# Substitutions in a minibinder against an Acidobacteriota DNA-binding protein

The surface covered by this binder, on a DNA-binding protein from an Acidobacteriota bacterium, was largely helical, with arginines and lysines surrounding a small hydrophobic patch. The 94-residue minibinder lay against it with a four-stranded sheet.

Target sequence: MSRILIRSMMIVSALAIAFSGYAQKSEPIPPDMMGTPGTIVGFVRDTACLLRNKDASVAKDEESRKCIIQCVRAGSPLAILTKSGELYMPLSSQLPDRDERRRLLPYAGKFVRATGRLFERGGTHAISIEKIEVVSGW

Starting binder: QKKLKDYEMEFEVLTEEERKEVLKELEKLKEEFKGKEKFAEAIEEAINIIKKYENYKIDMDLIVSIEEKKLFVYLILTDPETNEKESKLIEVHQ

Backbone model:
């Protein structure tokens, strides 16, 4: 909403663009759907590159980060790659599920420690992030 | 006793009128961060880039998380004559 509002609404000037936390209707996640508590350490980047290239770089310099950000803006999801090679997809901490790309975008190209709720099904890993901080590496 | 809030915006600047509106919004946002000098400085840097790149198409992401004490600005600057792109990244961590 806010991103499209700037583009579309600058001519119409109808809507206030600054609103806190983006208006959202959310409900608490039921306890049986909350996953398992846990912490992961990993590198944040676009999944398209991670899946297509097993030698995908974990470089964290500014130019590498800009490349990752560009791919995400083009529509590639972000994930957290662990040292063991697992890909953790972000899940919202609320229902209905929200797009977590924007929350993770500032962490693109960085190593993070993410604490929250872990999910696994059929070899797919996911995390609902409660706390995230930048770390120096694995 | 001012309540600071999270901010998430995507801007696209194709016209001079859009440029004026985006600069107006960024000046407003800079004033809201009075007392958080690093955040205000980052917004000022974004303002200066937009002013410097006259007639460029500008795409910008602006993300502020008060809880995480982070500000993130990413700009894509497209030369209107060559269609070549540059990008700028501005970040603040507390």
């Amino acid at each position: 909403m806010s991103r499209i509002l700037i583009r579309s609404m600058m001519i119409v000037s109808a809507l206030a663009i600054a609103f806190s936390g983006y208006a959202q209707k959310s409900e608490p996640i039921p306890p049986d759907m909350m996953g398992t508590p846990g912490t992961i350490v990993g590198f944040v980047r676009d999944t398209a590159c991670l899946l297509r290239n097993k030698d995908a770089s974990v470089a964290k310099d500014e130019e590498s980060r800009k490349c990752i950000i560009q791919c995400v803006r083009a529509g590639s999801p972000l994930a957290i790659l662990t040292k063991s090679g697992e890909l953790y997809m972000p899940l919202s901490s609320q229902l209905p599920d929200r797009d977590e790309r924007r929350r993770l975008l500032p962490y693109a190209g960085k190593f993070v420690r993410a604490t929250g709720r872990l999910f696994e099904r059929g070899g797919t890993h996911a995390i609902s992030i409660e706390k995230i901080e930048v770390v120096s590496g694995w | 006793q001012k309540k600071l809030k999270d901010y998430e915006m995507e801007f696209e600047v194709l016209t001079e009128e859009e440029r004026k509106e985006v600069l107006k919004e960024l000046e407003k946002l800079k004033e809201e961060f009075k007392g958080k000098e690093k955040f205000a400085e980052a917004i000022e840097e974004a303002i200066n880039i937009i002013k410097k790149y006259e007639n460029y198409k500008i795409d910008m992401d602006l993300i502020v998380s008060i809880e995480e004490k982070k500000l993130f600005v990413y700009l894509i600057l497209t030369d209107p004559e060559t269609n070549e792109k540059e990008s700028k990244l501005i970040e603040v961590h507390q």

At the start, binder Ile63, Phe72, Tyr74 and Leu89 covered the patch formed by target Ile69, Leu105 and Pro106, while acidic side chains paired with the surrounding positive charges. Each design made substitutions in the incumbent, the best binder up to that point. All structures and effects on binding came from computation, not experiment.

## Met9→Trp and Tyr74→Ala

With Met9→Trp and Tyr74→Ala, predicted affinity decreased sharply, and no reliable binding pose emerged. On strand 3, Tyr74 had rested against target Lys66, Ile69 and Arg73 and hydrogen-bonded to Gln70. Alanine could replace little of that, although the bulky tryptophan on strand 1 may also have interfered.

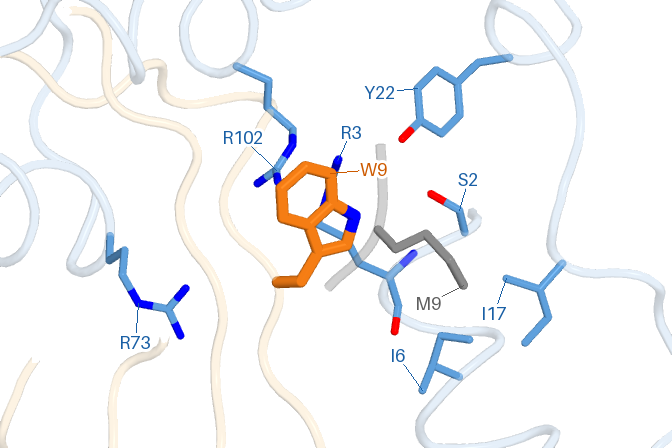
Met9→Trp overlaid on the earlier pose near target Arg73 and Arg102, with the old side chain gray, the new one orange and target residues blue. Throughout, dashed lines are the polar contacts of just the one model drawn; a bond that most other predictions lack is treated as absent in the text.

## Glu8→Asp

Glu8→Asp increased predicted affinity. The shorter acid on strand 1 kept the salt bridge to target Arg102 and also packed against it. As the binder shifted, its Glu10 settled against that arginine and its Tyr74 against target Gln70, suggesting a closer fit. This design became the incumbent.

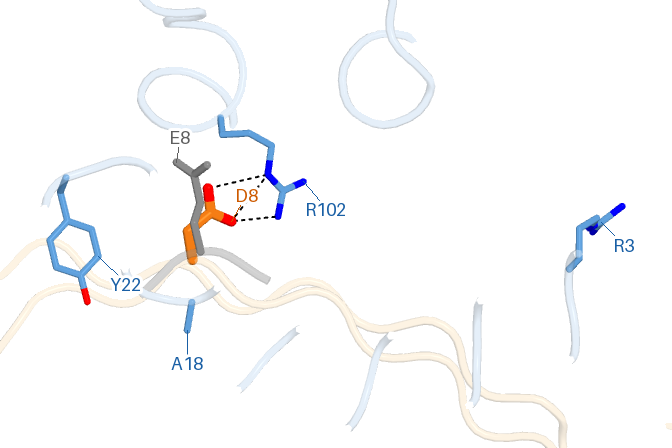
Glu8→Asp with target Arg3, Tyr22 and Arg102.

## Asp6→Ser

Asp6→Ser left predicted affinity essentially unchanged. Neither side chain at this loop position made lasting contact with the target, which probably explained the indifference despite a shift in pose. The substitution was not kept.

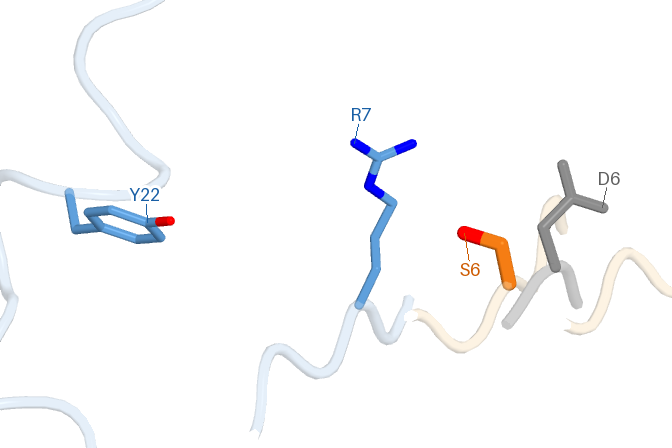
Asp6→Ser with target Arg7 and Tyr22.

## Val13→Phe, Glu21→Ile, Phe72→Tyr and Glu91→Asp

The design with Val13→Phe, Glu21→Ile, Phe72→Tyr and Glu91→Asp was expected to be a much weaker binder, and it could not be placed with confidence. Binder Val13 and Glu21 had made no steady contacts, but Phe72 had covered the hydrophobic patch and Glu91 had bridged target Arg65 and Lys110. Burying a hydroxyl or shortening the acid could have been responsible.

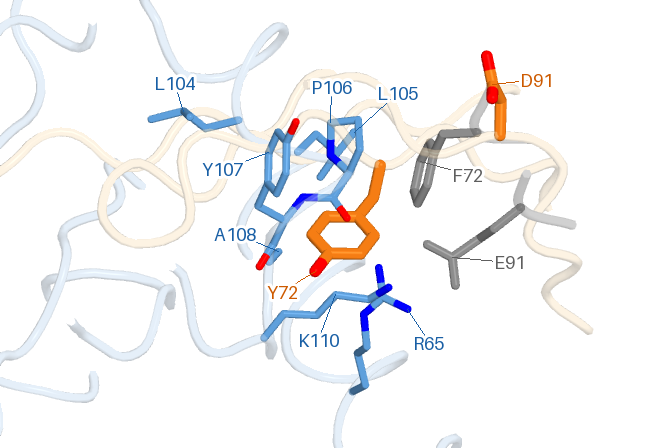
Phe72→Tyr and Glu91→Asp overlaid on the earlier pose, with target Arg65, Leu105, Pro106 and Lys110.

## Glu68→Arg and Phe72→Met

Pairing Glu68→Arg with Phe72→Met greatly decreased predicted affinity and left the pose uncertain. From a binder loop, Glu68 had formed a salt bridge with target Arg103 and a hydrogen bond with Tyr107. Arginine there would presumably be repelled, while methionine removed strand 3's flat ring from the hydrophobic patch.

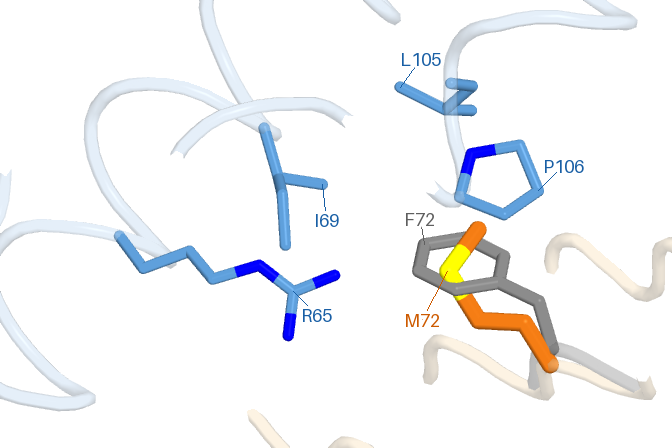
Phe72→Met overlaid on the earlier pose, with target Ile69, Leu105 and Pro106.

## Asp8→His, Glu12→Lys, Glu21→Gln and Glu68→Gln

After Asp8→His, Glu12→Lys, Glu21→Gln and Glu68→Gln, predicted affinity fell steeply, with no dependable pose. Every substitution removed a negative charge, including the partners of target Arg102 and Arg103. That plausibly suited this basic surface poorly, though no single change could be blamed.

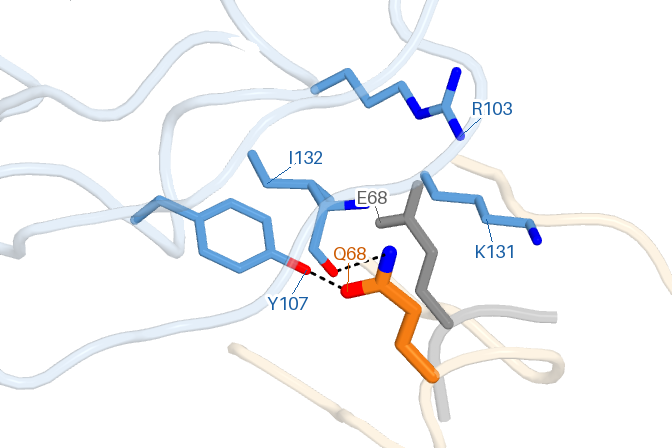
Glu68→Gln with target Arg103, Tyr107 and Ile132.

## Glu91→Asp

Glu91→Asp alone was expected to give a far weaker binder. Glutamate had reached from strand 4 to target Arg65 and Lys110. Aspartate has the same charge but one less methylene, so it may have fallen short in this incumbent's arrangement. There was no trustworthy pose to confirm that.

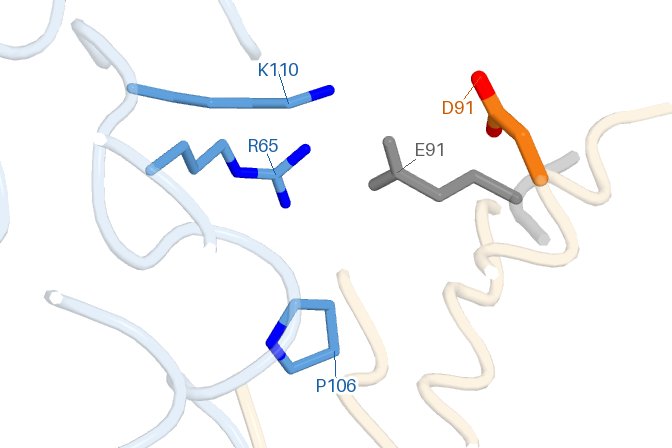
Glu91→Asp overlaid on the earlier pose, with target Arg65 and Lys110.

## His93→Asn

His93→Asn caused a large decrease in predicted affinity, and the binder found no convincing placement. The histidine, on strand 4, had only grazed target Lys110 and Val134, so its contacts did not explain the size of the loss.

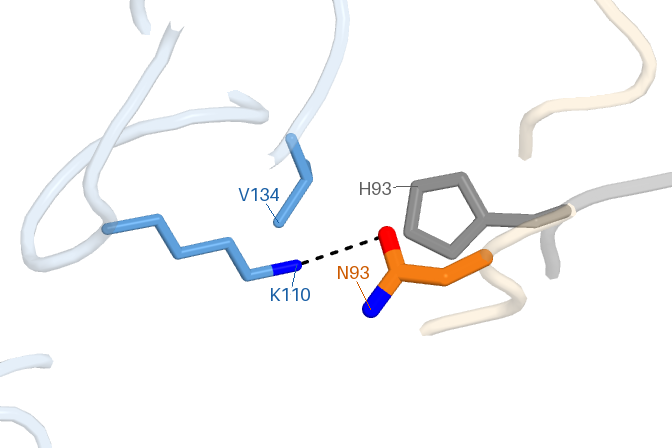
His93→Asn with target Lys110 and Val134.

## Glu10→Asp

With Glu10→Asp, the design was expected to be a much weaker binder, and its pose was unresolved. On strand 1, Glu10 had lain against target Arg102 and formed a salt bridge with it. Since the charge was preserved, lost reach or packing seemed the likelier cause.

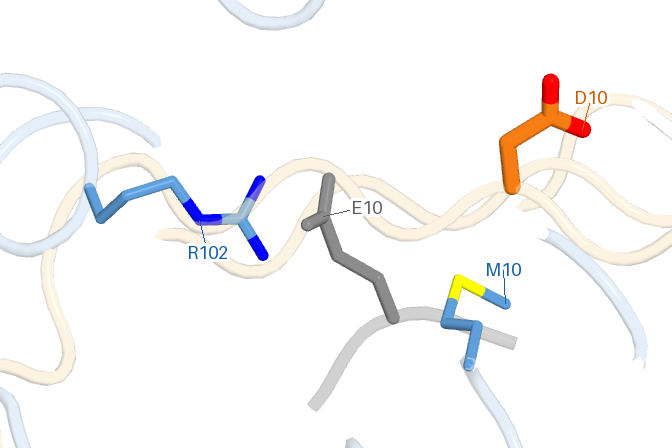
Glu10→Asp overlaid on the earlier pose, with target Met10 and Arg102.

## Asp8→Tyr, Met9→Trp, Leu89→Glu and Glu91→Tyr

Together, Asp8→Tyr, Met9→Trp, Leu89→Glu and Glu91→Tyr decreased predicted affinity heavily, leaving no credible pose. Aromatic rings replaced acids that had paired with target Arg102, Arg65 and Lys110, and a charge replaced the leucine on target Ile69. Any of these, or the tryptophan's bulk, could have spoiled the fit.

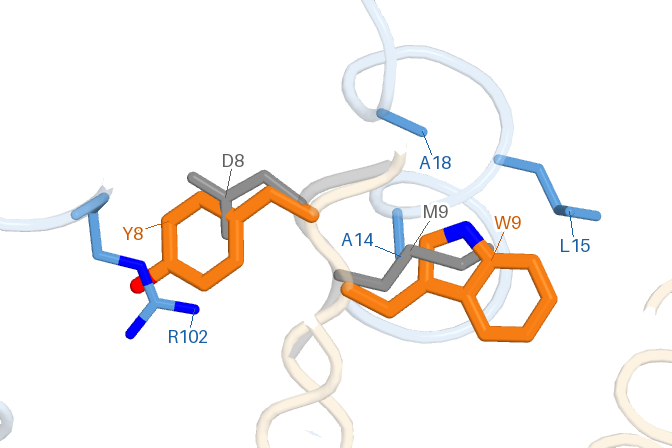
Asp8→Tyr and Met9→Trp overlaid on the earlier pose, with target Ala18 and Arg102.

## Glu10→Met, Thr15→Trp, Lys70→Tyr and Glu91→Asp

Combining Glu10→Met, Thr15→Trp, Lys70→Tyr and Glu91→Asp increased predicted affinity, and all were carried into the new incumbent. On strand 3, Tyr70 touched target Pro106 as well as Tyr107, and removed a positive charge from a basic neighborhood. Binder Met10 kept the packing against target Arg102 without the salt bridge, while Trp15, in a loop, made no steady contact.

The pose shifted, bringing binder Leu89 against target Arg65 and Lys66. Binder Asp91, so costly alone, now held the salt bridges to target Arg65 and Lys110, suggesting that its effect depended on the accompanying substitutions.

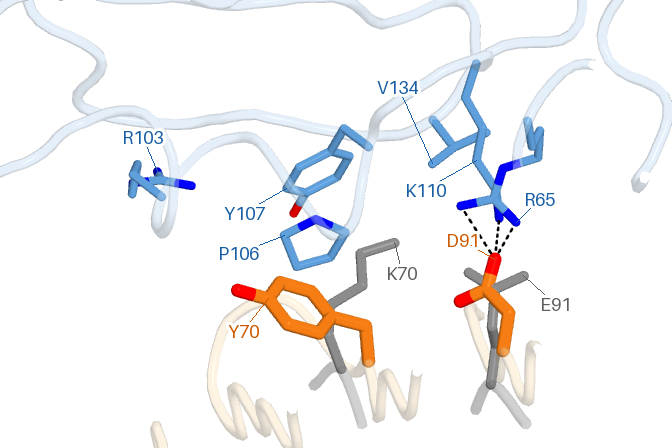
Glu91→Asp and Lys70→Tyr with target Arg65, Pro106, Tyr107 and Lys110.

## Leu89→Ile and His93→Leu

Leu89→Ile and His93→Leu, both on strand 4, were expected to make a weaker binder. Isoleucine retained most of leucine's packing but lost target Glu62. Leu93 gave up the hydrogen bond and packing that histidine now made with target Lys110, and only brushed Val134. Either loss could have mattered.

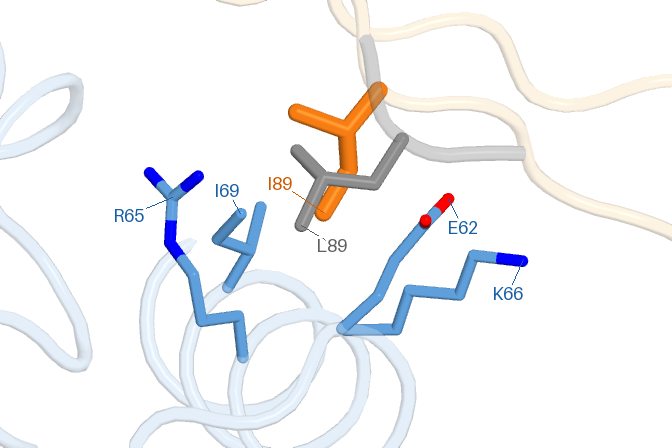
Leu89→Ile with target Glu62, Arg65, Lys66 and Ile69.

## Met10→Gln, Phe11→Asp, Ile63→Val and His93→Tyr

With Met10→Gln, Phe11→Asp, Ile63→Val and His93→Tyr, predicted affinity decreased greatly. Gln10 lost hold of target Arg102, and the smaller Val63 on strand 2 kept target Pro106 but lost Arg102 and Leu105. Binder position 11 had no steady contact either way. Tyr93 hydrogen-bonded to the backbone of target Pro106 and packed around it, but any benefit was apparently outweighed.

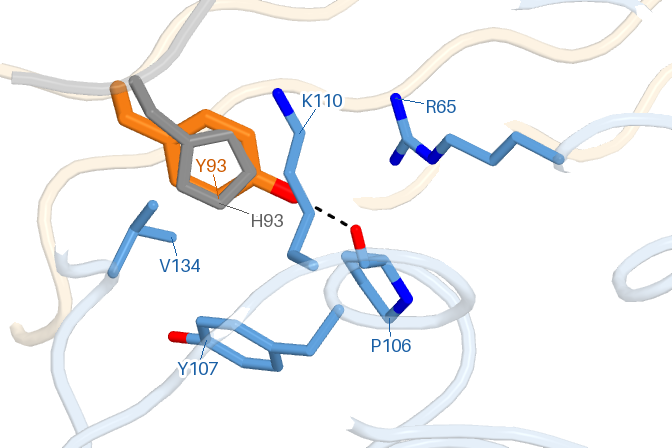
His93→Tyr with target Pro106, Tyr107, Lys110 and Val134.

## Met9→Thr, Glu21→Leu, Tyr70→Ile and Tyr74→Thr

The design carrying Met9→Thr, Glu21→Leu, Tyr70→Ile and Tyr74→Thr was expected to be a far weaker binder. Binder positions 9 and 21 stayed marginal, and Ile70 preserved tyrosine's contacts. Thr74, however, reached only target Ile69, losing Lys66, Arg73 and the hydrogen bond to Gln70. That made it the leading suspect, consistent with the earlier design containing Ala74.

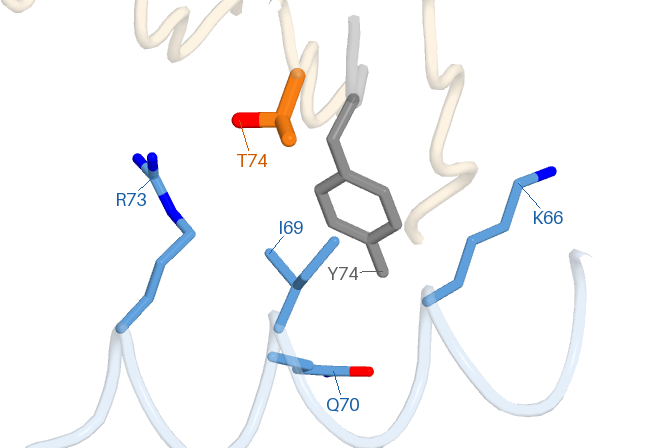
Tyr74→Thr with target Lys66, Ile69, Gln70 and Arg73.

## His93→Lys

His93→Lys decreased predicted affinity. Histidine had hydrogen-bonded to target Lys110 and nestled against it and Val134, whereas lysine made no lasting contact. A flexible, positive side chain beside another lysine was probably a poor replacement for a compact, mostly neutral ring.

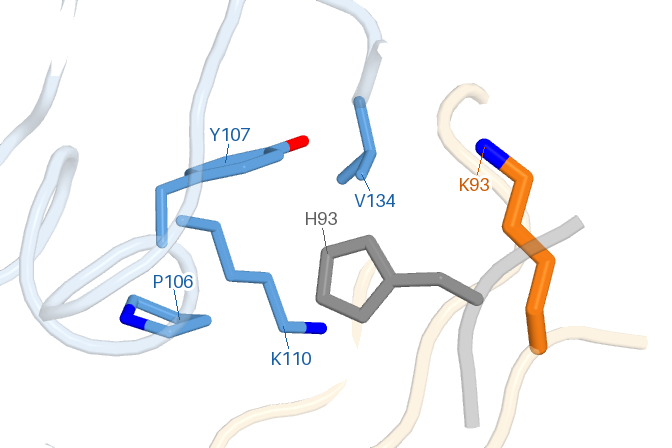
His93→Lys with target Lys110 and Val134.

## Phe11→Trp, Glu12→Val, Tyr70→Phe and Leu89→Phe

Following Phe11→Trp, Glu12→Val, Tyr70→Phe and Leu89→Phe, predicted affinity dropped sharply. The new strand 1 residues stayed off the target and Phe70 kept tyrosine's partners, but Phe89 lost target Ile69. In the shifted pose, binder Ile63 left target Leu105, binder Ile76 left target Arg73, and binder Tyr74 lost its hydrogen bond. The larger residue at 89 may have pushed the sheet out of position.

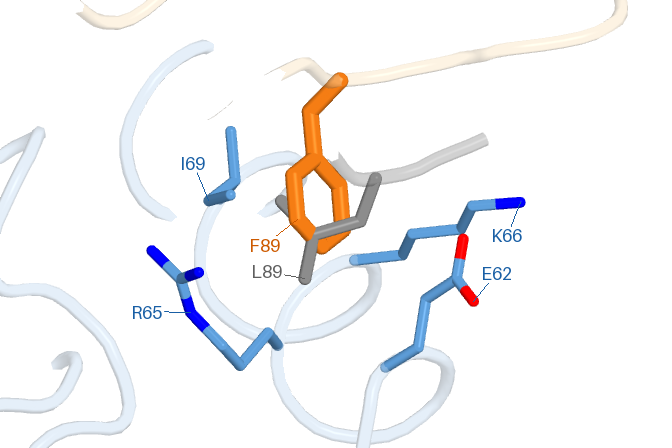
Leu89→Phe with target Glu62, Arg65, Lys66 and Ile69.

## Glu21→Asp and Asp91→Glu

Glu21→Asp with Asp91→Glu was expected to yield a weaker binder. Glu91 still paired with target Arg65 and Lys110, but binder Leu89 slipped off target Arg65 and Lys66. On helix 1, Asp21 lost a faint contact with target Ile6. The shorter acid at 91 perhaps suited this incumbent better, though the substitutions were not tested separately.

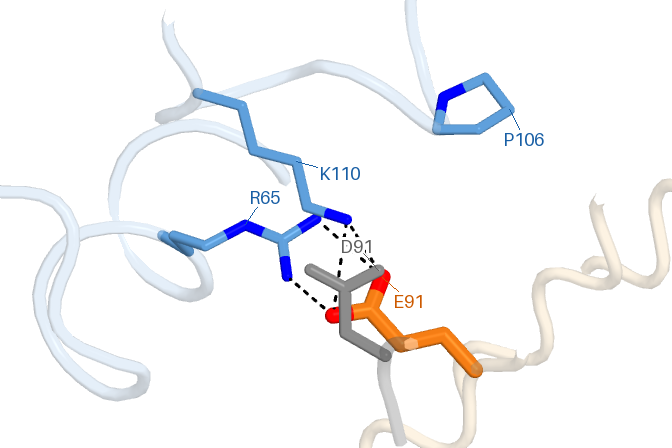
Asp91→Glu with target Arg65 and Lys110.

## Met10→Glu and Tyr70→Val

With Met10→Glu and Tyr70→Val, predicted affinity increased, making this design the incumbent. The restored glutamate packed against target Arg102 and formed salt bridges with it and Arg3. Val70 kept target Pro106 but gave up Tyr107, while binder His93 gained packing on that proline as the pose shifted. The added charge pairing plausibly helped, but valine's share could not be separated.

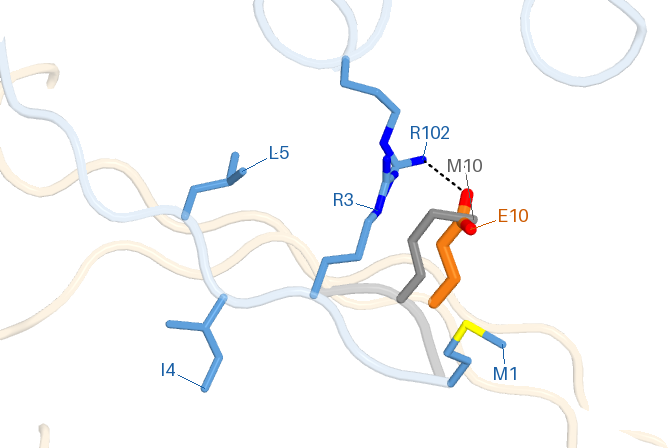
Met10→Glu with target Arg3 and Arg102.

## The resulting binder

That last design was the best overall and was expected to be a much stronger binder than the start. It carried Glu8→Asp, Thr15→Trp, Lys70→Val and Glu91→Asp, and its interface was predicted with confidence.

Final sequence: QKKLKDYDMEFEVLWEEERKEVLKELEKLKEEFKGKEKFAEAIEEAINIIKKYENYKIDMDLIVSIEEKVLFVYLILTDPETNEKESKLIDVHQ

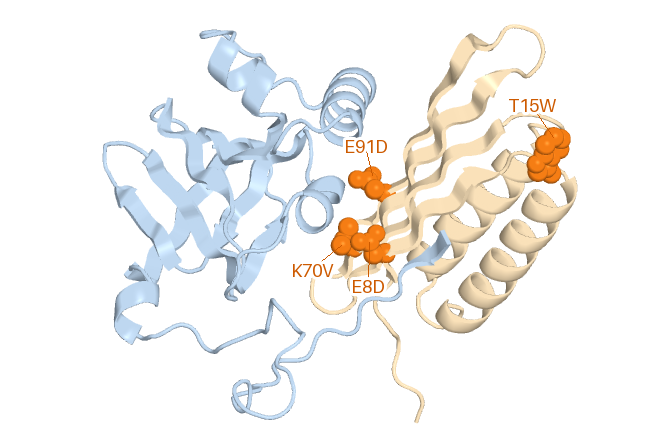
The final complex, with the target pale blue, the binder pale orange and side chains that differed from the start as orange spheres.

## What this target wants from a binder

The predictions favored acids facing the target's basic rim: binder Asp8, Glu10 and Asp61 around target Arg102, binder Glu68 at target Arg103, and binder Asp91 between target Arg65 and Lys110. Length mattered alongside charge. Aspartate beat glutamate at binder position 8, the reverse held at 10, and the preference at 91 appeared to depend on the rest of the design.

In the center, they favored keeping binder Ile63, Phe72 and Leu89 as hydrophobic cover for target Ile69, Leu105 and Pro106, with binder Tyr74 supplying both broad packing and a hydrogen bond to target Gln70. Binder position 70 accommodated uncharged tyrosine or valine against target Pro106, and histidine was preferred at binder position 93.

The predictions argued against asparagine or lysine at binder position 93. Less directly, because these changes came in groups, they also argued against shrinking the binder's Ile63 or Tyr74, replacing its Phe72, putting a charge or an aromatic ring at 89, and neutralizing or reversing the charge at 68.